# Reading a nanobody interface, one substitution at a time

The target is an Arm DNA-binding domain-containing protein from a Dysgonomonadaceae bacterium, possibly one domain of a longer chain. The binder is a nanobody, a single antibody domain that usually grips with three loops, CDR1 to CDR3. Structures and binding outcomes here are all computed from modelled interfaces, not measured.

Target sequence: MKSTYRVLFYIRKTRPNKDGLVTIAIRITIDGESIEFNPKLFVNPLIWNPIGRAEGRTKEAKEINDALDKIRSDLKNHYQEIYERDGFVTPEKLRDAYLGLDIQKLPYC

Starting nanobody: QVQLVESGGGLVQAGGSLRLSCAASGRTSSIDVMGWFRQAPGKERDIVAAIWIRLPGIYYADSVKGRFTISRDNAKNTVYLQMNSLKPEDTAVYYCNAFWQDDRTGRIYHSWGQGTQVTVSS

The predicted pose of the binder on its target:
């Protein structure tokens, strides 16, 4: 009946860029199954906090937090749409909808 | 558990130099990044510089680029901040911070030092 849904933002420990920043990754977990993808966001780990936000009032922190807020909102909206349409949601289906890879949404013109 | 102890703060005239040290103890092998923040009276704590412990990355805030240098000595579990060409606006309490992430769960951790005062007189 109810499915579980979690989104985690975490730091990939890859080679930092020229400014010492690293990529944030997204892990979507639905009913115990997970998928990960790269939203192409970079962050300084020292300002990253456990609730998934960048600390401080800098332009960098605001831009990151605004992007994360939009990602959370967009994912939640796609989750609800898929659930209402299909009665269940998979991580792959949610990722594809978020990335615009679900061509079955396109009307036949 | 990670403990951080800062040292090297003090009073210096504008144009002068100071070298801060931050020694880490405890479970130091888990630390991914170390760095420095500063907080002036009535202001928020701002990042100054960061260094990756096992990867080749360094960050500087724009306000300190070219004047400050962060470095590490992994054998001593210590990071340093060499502060040159100091200005009165660099006056603040400087805090060391260590960051690590559990890659399996994504849970992140920070440890903070108690801070060391840097005062730059004009």
């Amino acid at each position: 009946m109810k499915s579980t849904y979690r989104v985690l933002f975490y730091i990939r420990k890859t080679r930092p860029n020229k400014d010492g920043l690293v990529t944030i990754a997204i892990r979507i977990t639905i009913d115990g199954e997970s998928i990960e993808f790269n939203p192409k966001l970079f962050v300084n780990p020292l300002i990253w906090n456990p609730i998934g936000r960048a600390e401080g009032r800098t332009k960098e922190a605001k831009e990151i937090n605004d992007a994360l807020d939009k990602i959370r909102s967009d994912l939640k909206n796609h989750y609800q749409e898929i659930y209402e349409r299909d009665g269940f949601v998979t991580p792959e289906k949610l990722r594809d909808a978020y990335l615009g890879l679900d061509i079955q949404k396109l009307p036949y013109c | 558990q990670v403990q951080l102890v800062e040292s090297g703060g003090g009073l210096v005239q504008a144009g002068g130099s100071l070298r801060l040290s931050c020694a880490a103890s405890g479970r130091t092998s888990s630390i991914d990044v170390m760095g420095w923040f500063r907080q002036a009276p009535g202001k928020e704590r701002d990042i100054v510089a960061a260094i990756w412990i096992r990867l080749p990355g360094i960050y500087y805030a724009d306000s300190v680029k070219g004047r400050f240098t962060i470095s590490r000595d992994n054998a001593k579990n210590t990071v340093y901040l060499q502060m040159n060409s100091l200005k009165p606006e660099d006056t603040a309490v400087y805090y060391c911070n260590a960051f690590w992430q559990d890659d399996r769960t994504g849970r992140i951790y920070h440890s903070w030092g108690q801070g060391t005062q840097v005062t730059v007189s004009s």

Residues are counted sequentially along each chain, not by an antibody numbering scheme.

## How the starting design sits

In the model, the binder covers a largely nonpolar patch on the target: Pro45, Leu46 and Ile47 in a helix, with Ile11 and Val22 on nearby strands. Binder residues Val33 (CDR1), Phe37 and Ile47 (framework), Ala50 (CDR2) and Phe99 (CDR3) all touch this patch. Trp52 (CDR2) reaches target Pro16, Val22 and Pro45 and hydrogen-bonds to the backbone of Gly20.

Charge matters at the rim. Binder Asp32 and Asp103 form salt bridges with target Lys13, and framework Glu44 pairs with target Arg57. In CDR3, Gln101 hydrogen-bonds with the strand at Ile11 and Lys13, while Ile108 lies against target Trp48, Asn49 and Pro50.

Each step below changes the best design so far, called the parent. Try answering each question before reading on.

## Phe99 at the centre of CDR3

How does p.Phe99Asp alter the way the binder recognises the target?

Prediction: recognition worsens greatly, and the parent stays. Phe99 sits in CDR3 against target Ile11 and Pro45. With Asp99, the model finds no dependable placement for the binder. A likely reason is that a small, charged side chain is a poor substitute for an aromatic one beside nonpolar residues.

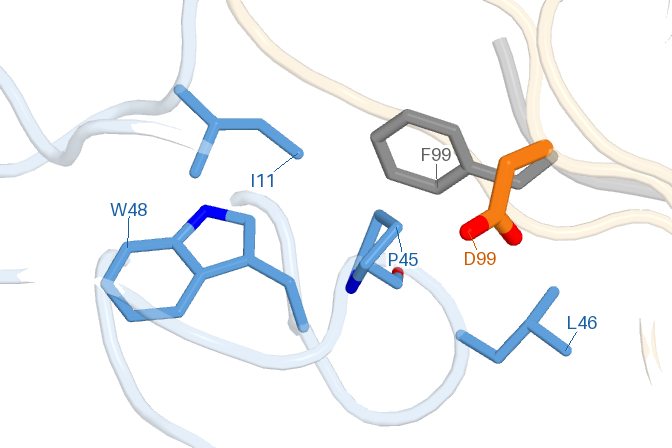
Close-up of p.Phe99Asp, with the old side chain in gray, the new one in orange and target residues Ile11, Pro45, Leu46 and Trp48 in blue. These views use one predicted model apiece and draw its polar contacts as dashes; the text goes by what most predictions agree on, which may be fewer bonds.

## CDR1 and CDR2 over the helix

Could you describe how the variant with p.Gly35Ser and p.Leu55Phe fares against the target compared with the parent?

Prediction: it fares much worse, so neither substitution is kept. Gly35, in CDR1, only grazes target Leu46, while Leu55, in CDR2, rests against target Pro16. The variant has no reliable modelled placement, so its contacts cannot explain the fall. Both substitutions add bulk, which may be hard to fit, but the pair cannot be separated.

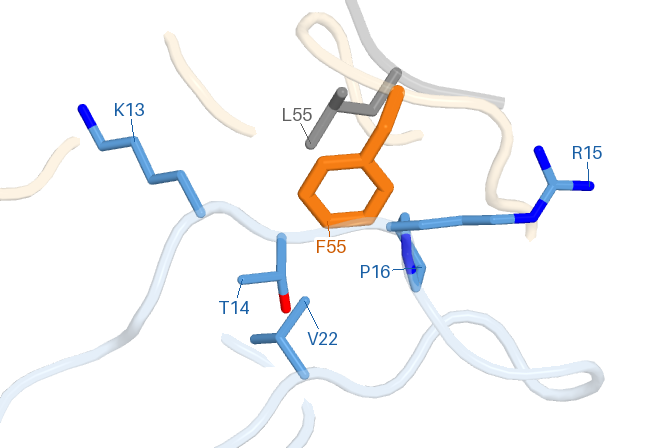
Close-up of p.Leu55Phe, laid onto the earlier design's pose, with target residues Lys13, Thr14, Arg15, Pro16 and Val22.

True or false: the variant with p.Val33Glu and p.Arg104Ser would outperform the parent in binding the target.

Prediction: false, it would underperform by a wide margin, and the parent remains. CDR1 residue Val33 touches target Pro45 and Leu46; CDR3 residue Arg104 comes only lightly near target Arg27. The modelled placement is lost. Putting an acid against two nonpolar residues is a plausible cause, although this step does not isolate it from the loss of Arg104.

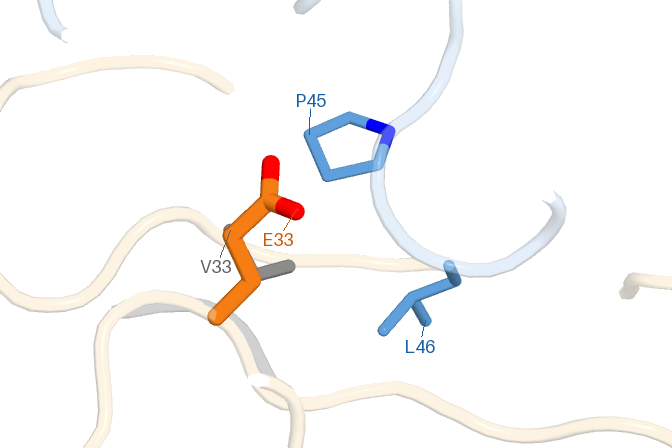
Close-up of p.Val33Glu, laid onto the earlier design's pose, with target residues Pro45 and Leu46.

Does combining p.Val33Asp with p.Gly35Met reduce the binder's affinity for the target?

Prediction: yes, affinity seems to decrease sharply, and the parent is unchanged. Both positions are in CDR1, with Val33 against target Pro45 and Leu46 and Gly35 at the edge of Leu46. Again no trustworthy placement emerges. The charge of Asp33 probably suits this nonpolar spot badly, but the much larger Met35 could also contribute.

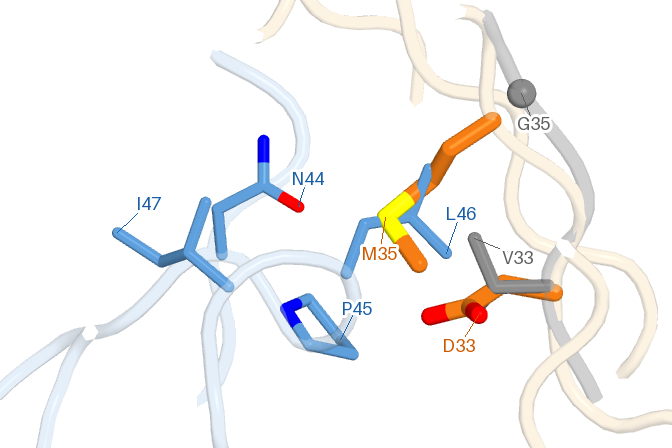
Close-up of p.Val33Asp and p.Gly35Met, laid onto the earlier design's pose, with target residues Asn44, Pro45, Leu46 and Ile47.

## Loop shape and the polar contacts

Is the interaction with the target likely to be reinforced by p.Leu55Gly together with p.Arg107Pro?

Prediction: yes, likely reinforced, and this variant becomes the new parent. Gly55, in CDR2, gives up the old contact with target Pro16, and position 107, in CDR3, has no steady target contact before or after. The gains lie elsewhere in CDR3: Phe99 reaches Leu46, Thr105 reaches Tyr10 and Ile108 reaches Ile11. Asp103 loses its contact and salt bridge with Lys13. The added contacts may outweigh those losses, but credit cannot be divided between the two substitutions.

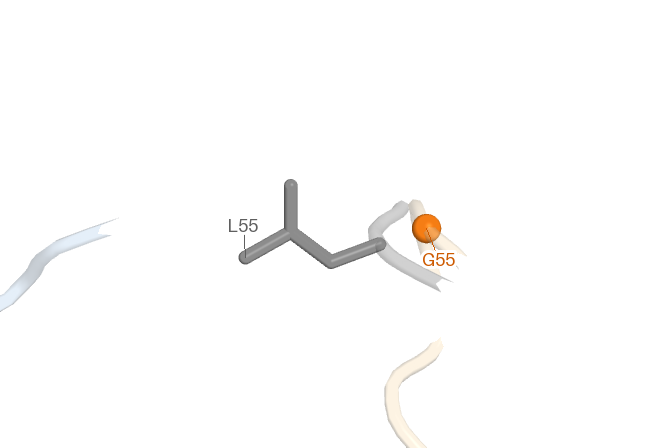
Close-up of p.Leu55Gly, with the old binder laid onto the new pose and no target residue close enough to be drawn.

What is the net effect on binding when the parent is altered by p.Gln101Ile?

Prediction: a large net loss in binding, so Gln101 stays. This CDR3 side chain hydrogen-bonds to the target backbone at Ile11 and Lys13. Ile101 cannot replace those bonds, though its own backbone still bonds to Lys13 and its side chain touches Lys13 and Pro45. The binder also shifts: Val33 loses Leu46, and Phe37 loses Leu46 and Ile47. Losing a polar side chain where hydrogen bonds are available is the likely problem.

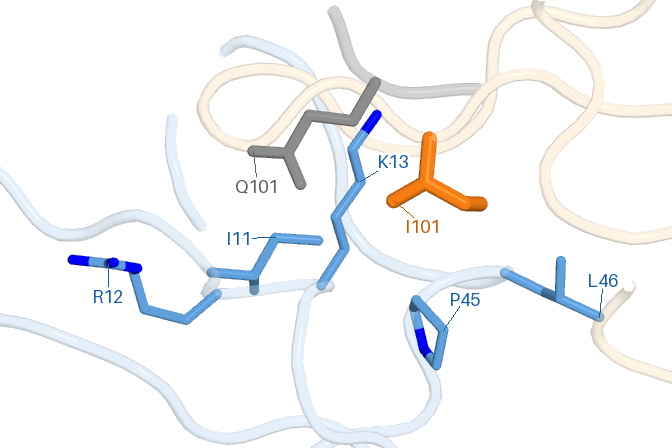
Close-up of p.Gln101Ile, with target residues Ile11, Arg12, Lys13, Pro45 and Leu46.

How does p.Tyr59Asn alter the way the binder recognises the target?

Prediction: recognition improves, and Asn59 is carried forward in the new parent. In the previous parent, Tyr59, in CDR2, makes only slight contact with target Asp19, Asn44 and Glu60. Asn59 instead hydrogen-bonds to the backbone of Asp19. Elsewhere, Trp52 now touches Lys13, and Arg104 touches Thr14. A compact polar side chain seems to suit this polar edge better than a large aromatic one.

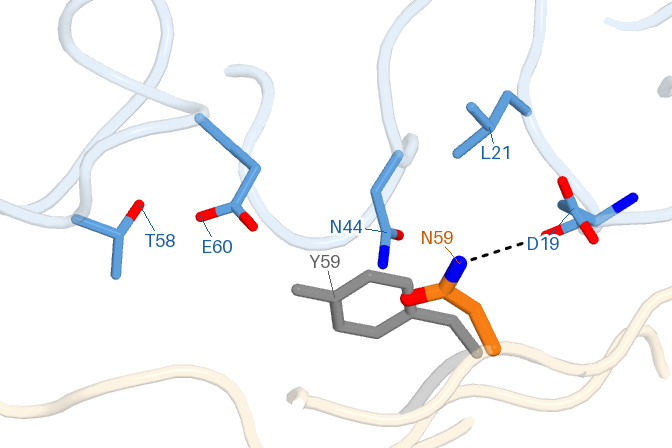
Close-up of p.Tyr59Asn, with target residues Asp19, Leu21, Asn44, Thr58 and Glu60.

## Val33 and Ile108 at two ends of the patch

Could you describe how the p.Val33Lys variant fares against the target compared with the parent?

Prediction: it fares much worse, and Val33 is retained. This CDR1 residue lies against target Pro45 and Leu46, and with Lys33 the model has no dependable placement. Here the position is tested alone, with a positive charge instead of a negative one. The likely inference is that charge of either sign is unwelcome beside these nonpolar residues.

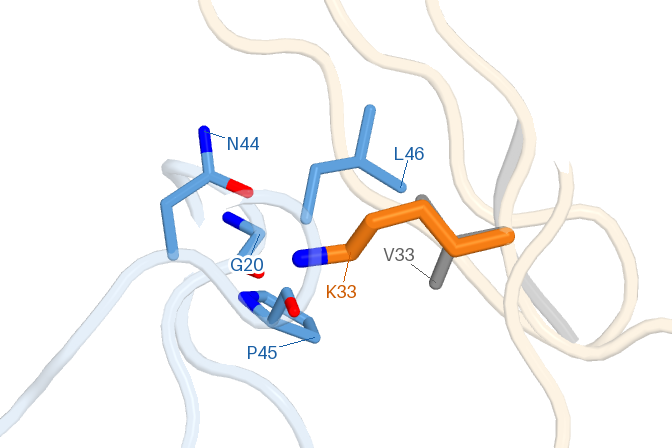
Close-up of p.Val33Lys, laid onto the earlier design's pose, with target residues Gly20, Asn44, Pro45 and Leu46.

True or false: the variant with p.Asn59Tyr and p.Ile108Gln would outperform the parent in binding the target.

Prediction: false, it would underperform by a wide margin, and the parent keeps both residues. Tyr59 reverses the earlier CDR2 substitution and removes the hydrogen bond to Asp19. Ile108, in CDR3, touches target Ile11, Trp48, Asn49 and Pro50, and no reliable placement survives its replacement alongside Tyr59. Restoring Tyr59 should undo an earlier gain, yet the fall is large, so polar Gln108 may well add to the harm. The pair leaves that unproven.

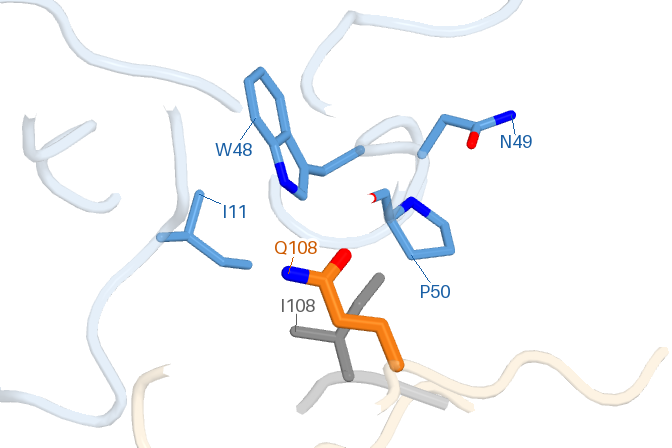
Close-up of p.Ile108Gln, with target residues Ile11, Trp48, Asn49 and Pro50.

## CDR3 along the target strand

Does p.Gln101Tyr reduce the binder's affinity for the target?

Prediction: yes, affinity seems to decrease sharply, so the parent stands. In CDR3, Gln101 touches target Ile11 and Lys13 and hydrogen-bonds to the backbone of both. With Tyr101, the modelled placement is no longer dependable. Tyrosine is polar too, but much larger, so size is a plausible obstacle.

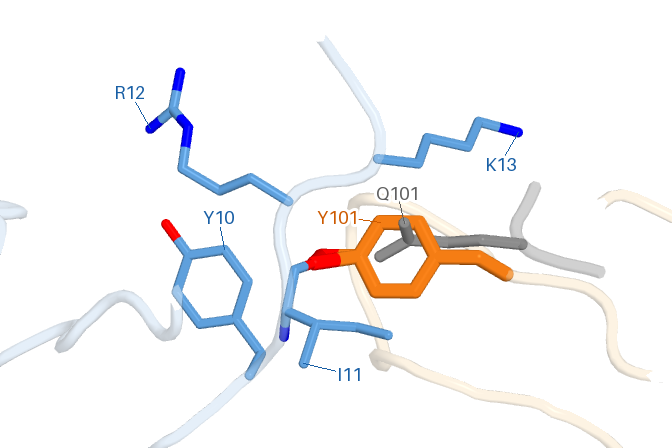
Close-up of p.Gln101Tyr, with target residues Tyr10, Ile11, Arg12 and Lys13.

Is the interaction with the target likely to be reinforced by p.Asp103Glu?

Prediction: no, it is likely left about as it is, and the parent keeps Asp103. In this parent, the CDR3 acid is only loosely near target Lys13, and Glu103 is no closer. The negative charge is preserved and the contact is slight either way, which fits the lack of a clear effect.

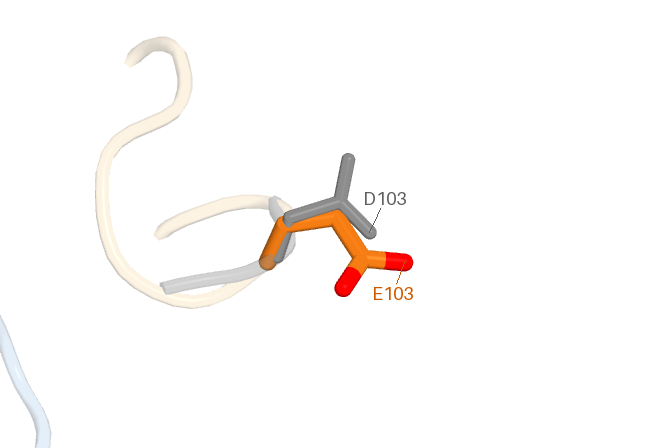
Close-up of p.Asp103Glu, with no target residue close enough to be drawn.

What is the net effect on binding when the parent is altered by p.Phe99Tyr?

Prediction: a large net loss in binding, and Phe99 remains. Tyr99 still touches target Ile11 and Pro45 and even adds Leu46. Around it, however, Asp32 and Trp52 lose their contacts with Lys13, and Gln101 loses Ile11. The aromatic ring is kept, so the added polar hydroxyl may be what fits poorly in these nonpolar surroundings.

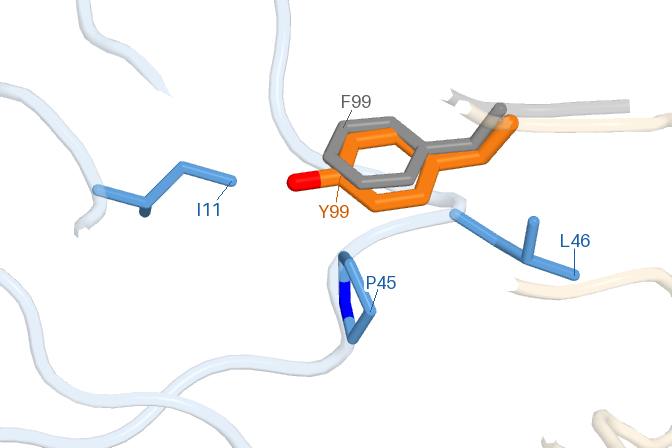
Close-up of p.Phe99Tyr, with target residues Ile11, Pro45 and Leu46.

## CDR1, CDR2 and CDR3 around Lys13

How does p.Val33Tyr alter the way the binder recognises the target?

Prediction: recognition worsens, though not as drastically as with a charge here, and the parent stays. From CDR1, Tyr33 keeps target Pro45 and Leu46 and adds Pro16 and Val22. Meanwhile Asp32 and Trp52 lose contact with Lys13, and Trp52 loses its hydrogen bond to Gly20, though it gains Arg15. Binder Arg104 also comes near target Arg12, a like charge. The larger side chain probably crowds its neighbours.

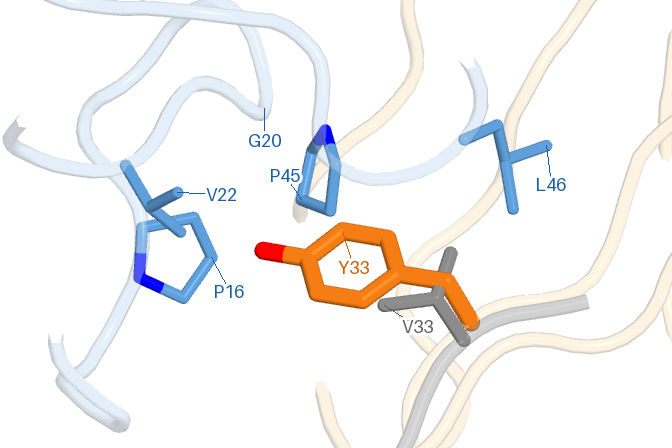
Close-up of p.Val33Tyr, with target residues Pro16, Gly20, Val22, Pro45 and Leu46.

Could you describe how the p.Phe99Leu variant fares against the target compared with the parent?

Prediction: it fares much worse, and Phe99 is kept. Leu99, in CDR3, holds target Pro45 and gains Leu46 but gives up Ile11. Gln101 also loses Ile11, and Arg104 loses Thr14 and a backbone-to-backbone hydrogen bond with Lys13. Leucine is nonpolar but smaller and not aromatic, so it probably cannot fill the same space.

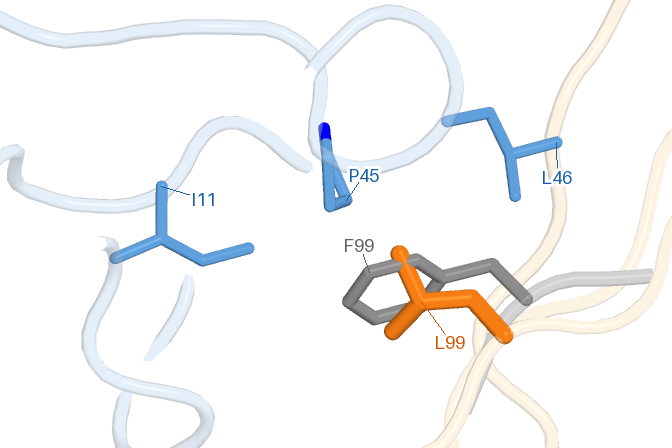
Close-up of p.Phe99Leu, with target residues Ile11, Pro45 and Leu46.

True or false: the p.Trp52His variant would outperform the parent in binding the target.

Prediction: false, it would underperform, and Trp52 stays. This CDR2 residue touches target Lys13, Pro16, Gly20, Val22 and Pro45. His52 keeps Pro16, Gly20 and the hydrogen bond to the Gly20 backbone, but loses the other three. Asp32 also loses its contact with Lys13, and Arg104 loses Thr14. The smaller ring likely covers too little surface, even with the hydrogen bond intact.

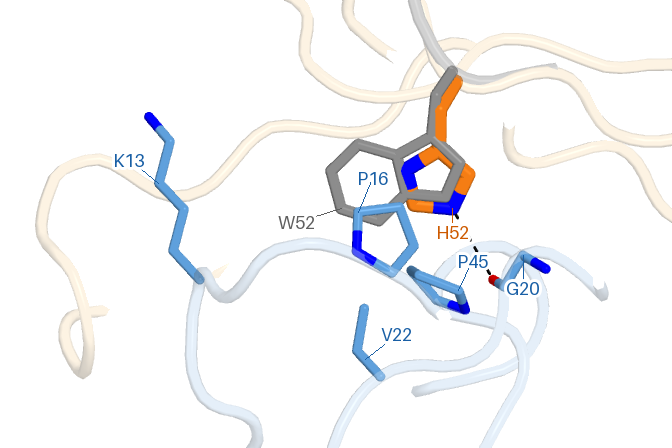
Close-up of p.Trp52His, with target residues Lys13, Pro16, Gly20, Val22 and Pro45.

Does p.Asp32Glu reduce the binder's affinity for the target?

Prediction: yes, affinity seems to decrease, and the parent is unchanged. In CDR1, Glu32 keeps the salt bridge with target Lys13 but not the closer side-chain contact. Trp52 also loses Lys13, Gln101 loses Ile11 and Arg104 loses Thr14. Since the charge is the same, the longer side chain is the likely source of the poorer fit.

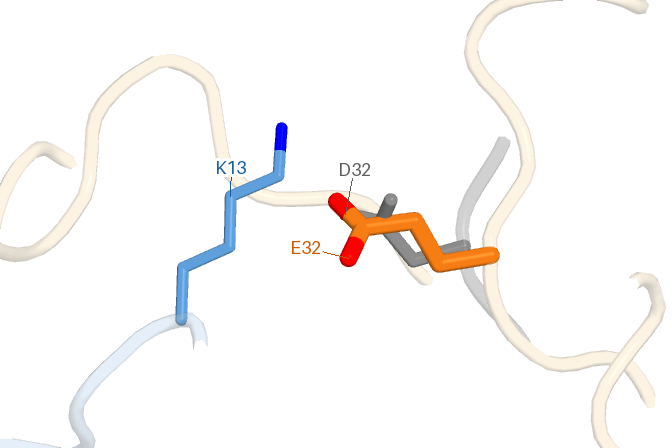
Close-up of p.Asp32Glu, with target residue Lys13.

## CDR1 and the reach of CDR3

Is the interaction with the target likely to be reinforced by p.Val33Ala together with p.Gln101Ile?

Prediction: no, likely undermined to a large degree, so the parent keeps both residues. Ala33, in CDR1, has no steady contact with the target. Ile101, in CDR3, loses the side-chain hydrogen bonds to Ile11 and Lys13. Asn59 trades its bond to Asp19 for one to Asn44, while Arg104 loses Thr14 and Thr105 loses Tyr10. Losing the polar Gln101 side chain probably matters, as p.Gln101Ile alone is harmful in an earlier parent; the share due to Ala33 is unknown.

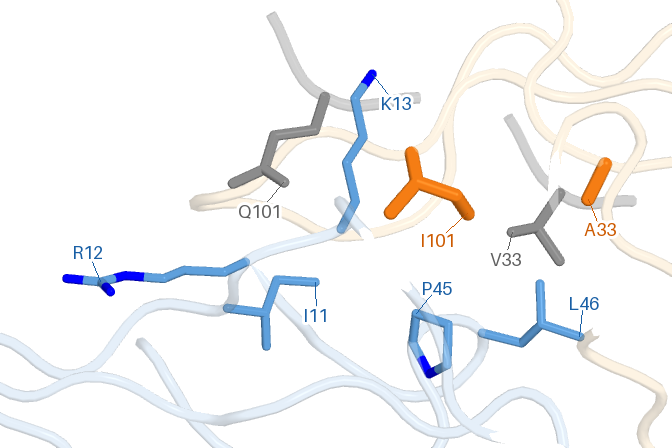
Close-up of p.Val33Ala and p.Gln101Ile, with target residues Ile11, Arg12, Lys13, Pro45 and Leu46.

What is the net effect on binding when the parent is altered by p.Gly106Ile?

Prediction: a net gain in binding, making this variant the new parent. Gly106, in CDR3, has no steady target contact, whereas Ile106 lies against target Leu8 and Tyr10. Asn59 adds a hydrogen bond to Asn44, and Asp103 regains its salt bridge with Lys13. Some contacts go: Gln101 no longer rests against Ile11 and Lys13, and Arg104 loses its backbone hydrogen bond with Lys13. The new nonpolar surface probably more than compensates.

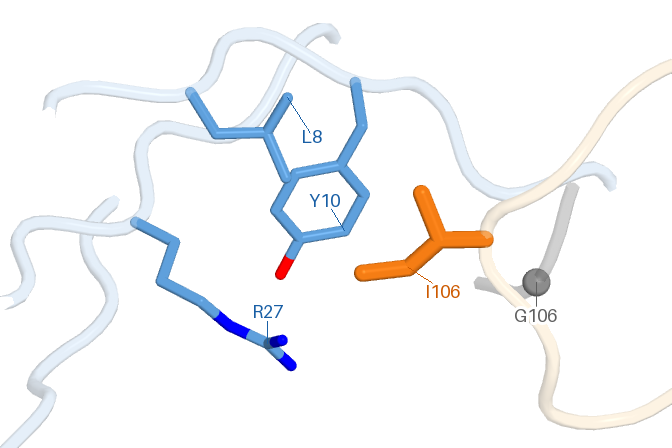
Close-up of p.Gly106Ile, with target residues Leu8, Tyr10 and Arg27.

How does p.Trp52Tyr alter the way the binder recognises the target?

Prediction: recognition worsens, and the parent keeps Trp52. From CDR2, Tyr52 still touches target Pro16, Gly20 and Pro45, but loses Lys13, Val22 and the hydrogen bond to the Gly20 backbone. Asn59 also loses its bond to Asn44. Tyrosine is aromatic but smaller, which may explain the reduced coverage.

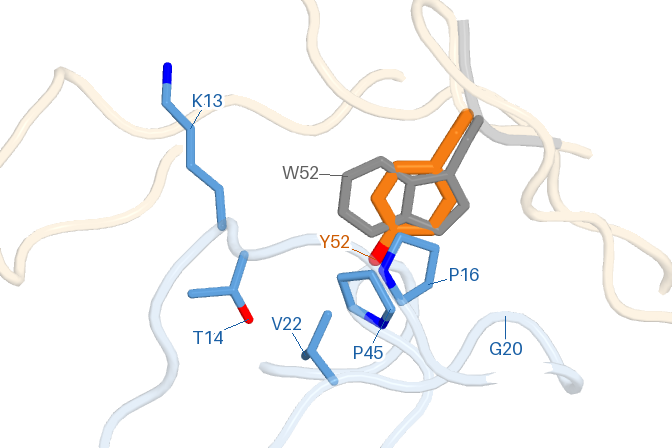
Close-up of p.Trp52Tyr, with target residues Lys13, Thr14, Pro16, Gly20, Val22 and Pro45.

## The best design

The best design overall is the parent carrying p.Leu55Gly, p.Arg107Pro, p.Tyr59Asn and p.Gly106Ile. It is predicted to bind far better than the starting nanobody, with a confidently modelled interface. Whether it really binds is unknown.

Best nanobody: QVQLVESGGGLVQAGGSLRLSCAASGRTSSIDVMGWFRQAPGKERDIVAAIWIRGPGINYADSVKGRFTISRDNAKNTVYLQMNSLKPEDTAVYYCNAFWQDDRTIPIYHSWGQGTQVTVSS

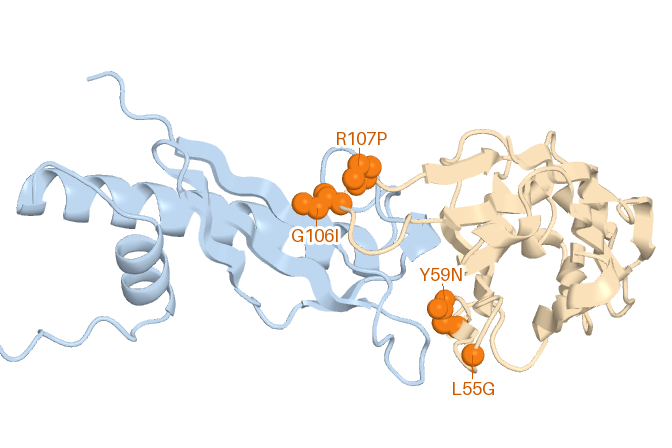
The whole final complex, with the target in pale blue, the binder in pale orange and the side chains that differ from the start as orange spheres.

## What this target wants from a binder

The predictions favor a nonpolar centre with well-placed polar contacts around it. Position 99 calls for phenylalanine: an acid, a tyrosine and a leucine are all much worse. Position 33 favors a modest nonpolar side chain such as valine against Pro45 and Leu46. Lysine there is strongly unfavorable and tyrosine is worse; the two acids and alanine also fail, but only alongside other substitutions.

Position 52 wants the broad surface of tryptophan, since histidine and tyrosine both lose ground. At position 106, isoleucine makes use of target Leu8 and Tyr10. Ile108 appears worth keeping against Trp48, Asn49 and Pro50, though its replacement is tested only in a pair.

Polar contacts need the right size as well as the right chemistry. Gln101 suits the strand at Ile11 and Lys13 better than isoleucine or tyrosine. Asn59 suits the edge near Asp19 and Asn44 better than tyrosine. Asp32 is preferred to glutamate opposite Lys13, while position 103 tolerates either acid.

Glycine at 55 and proline at 107 help as a pair, for reasons that cannot be assigned to either one. What to avoid is charge against the Pro45 and Leu46 patch, extra bulk at positions 33 and 101, and any trade that gives up the Gln101 hydrogen bonds for a greasier side chain.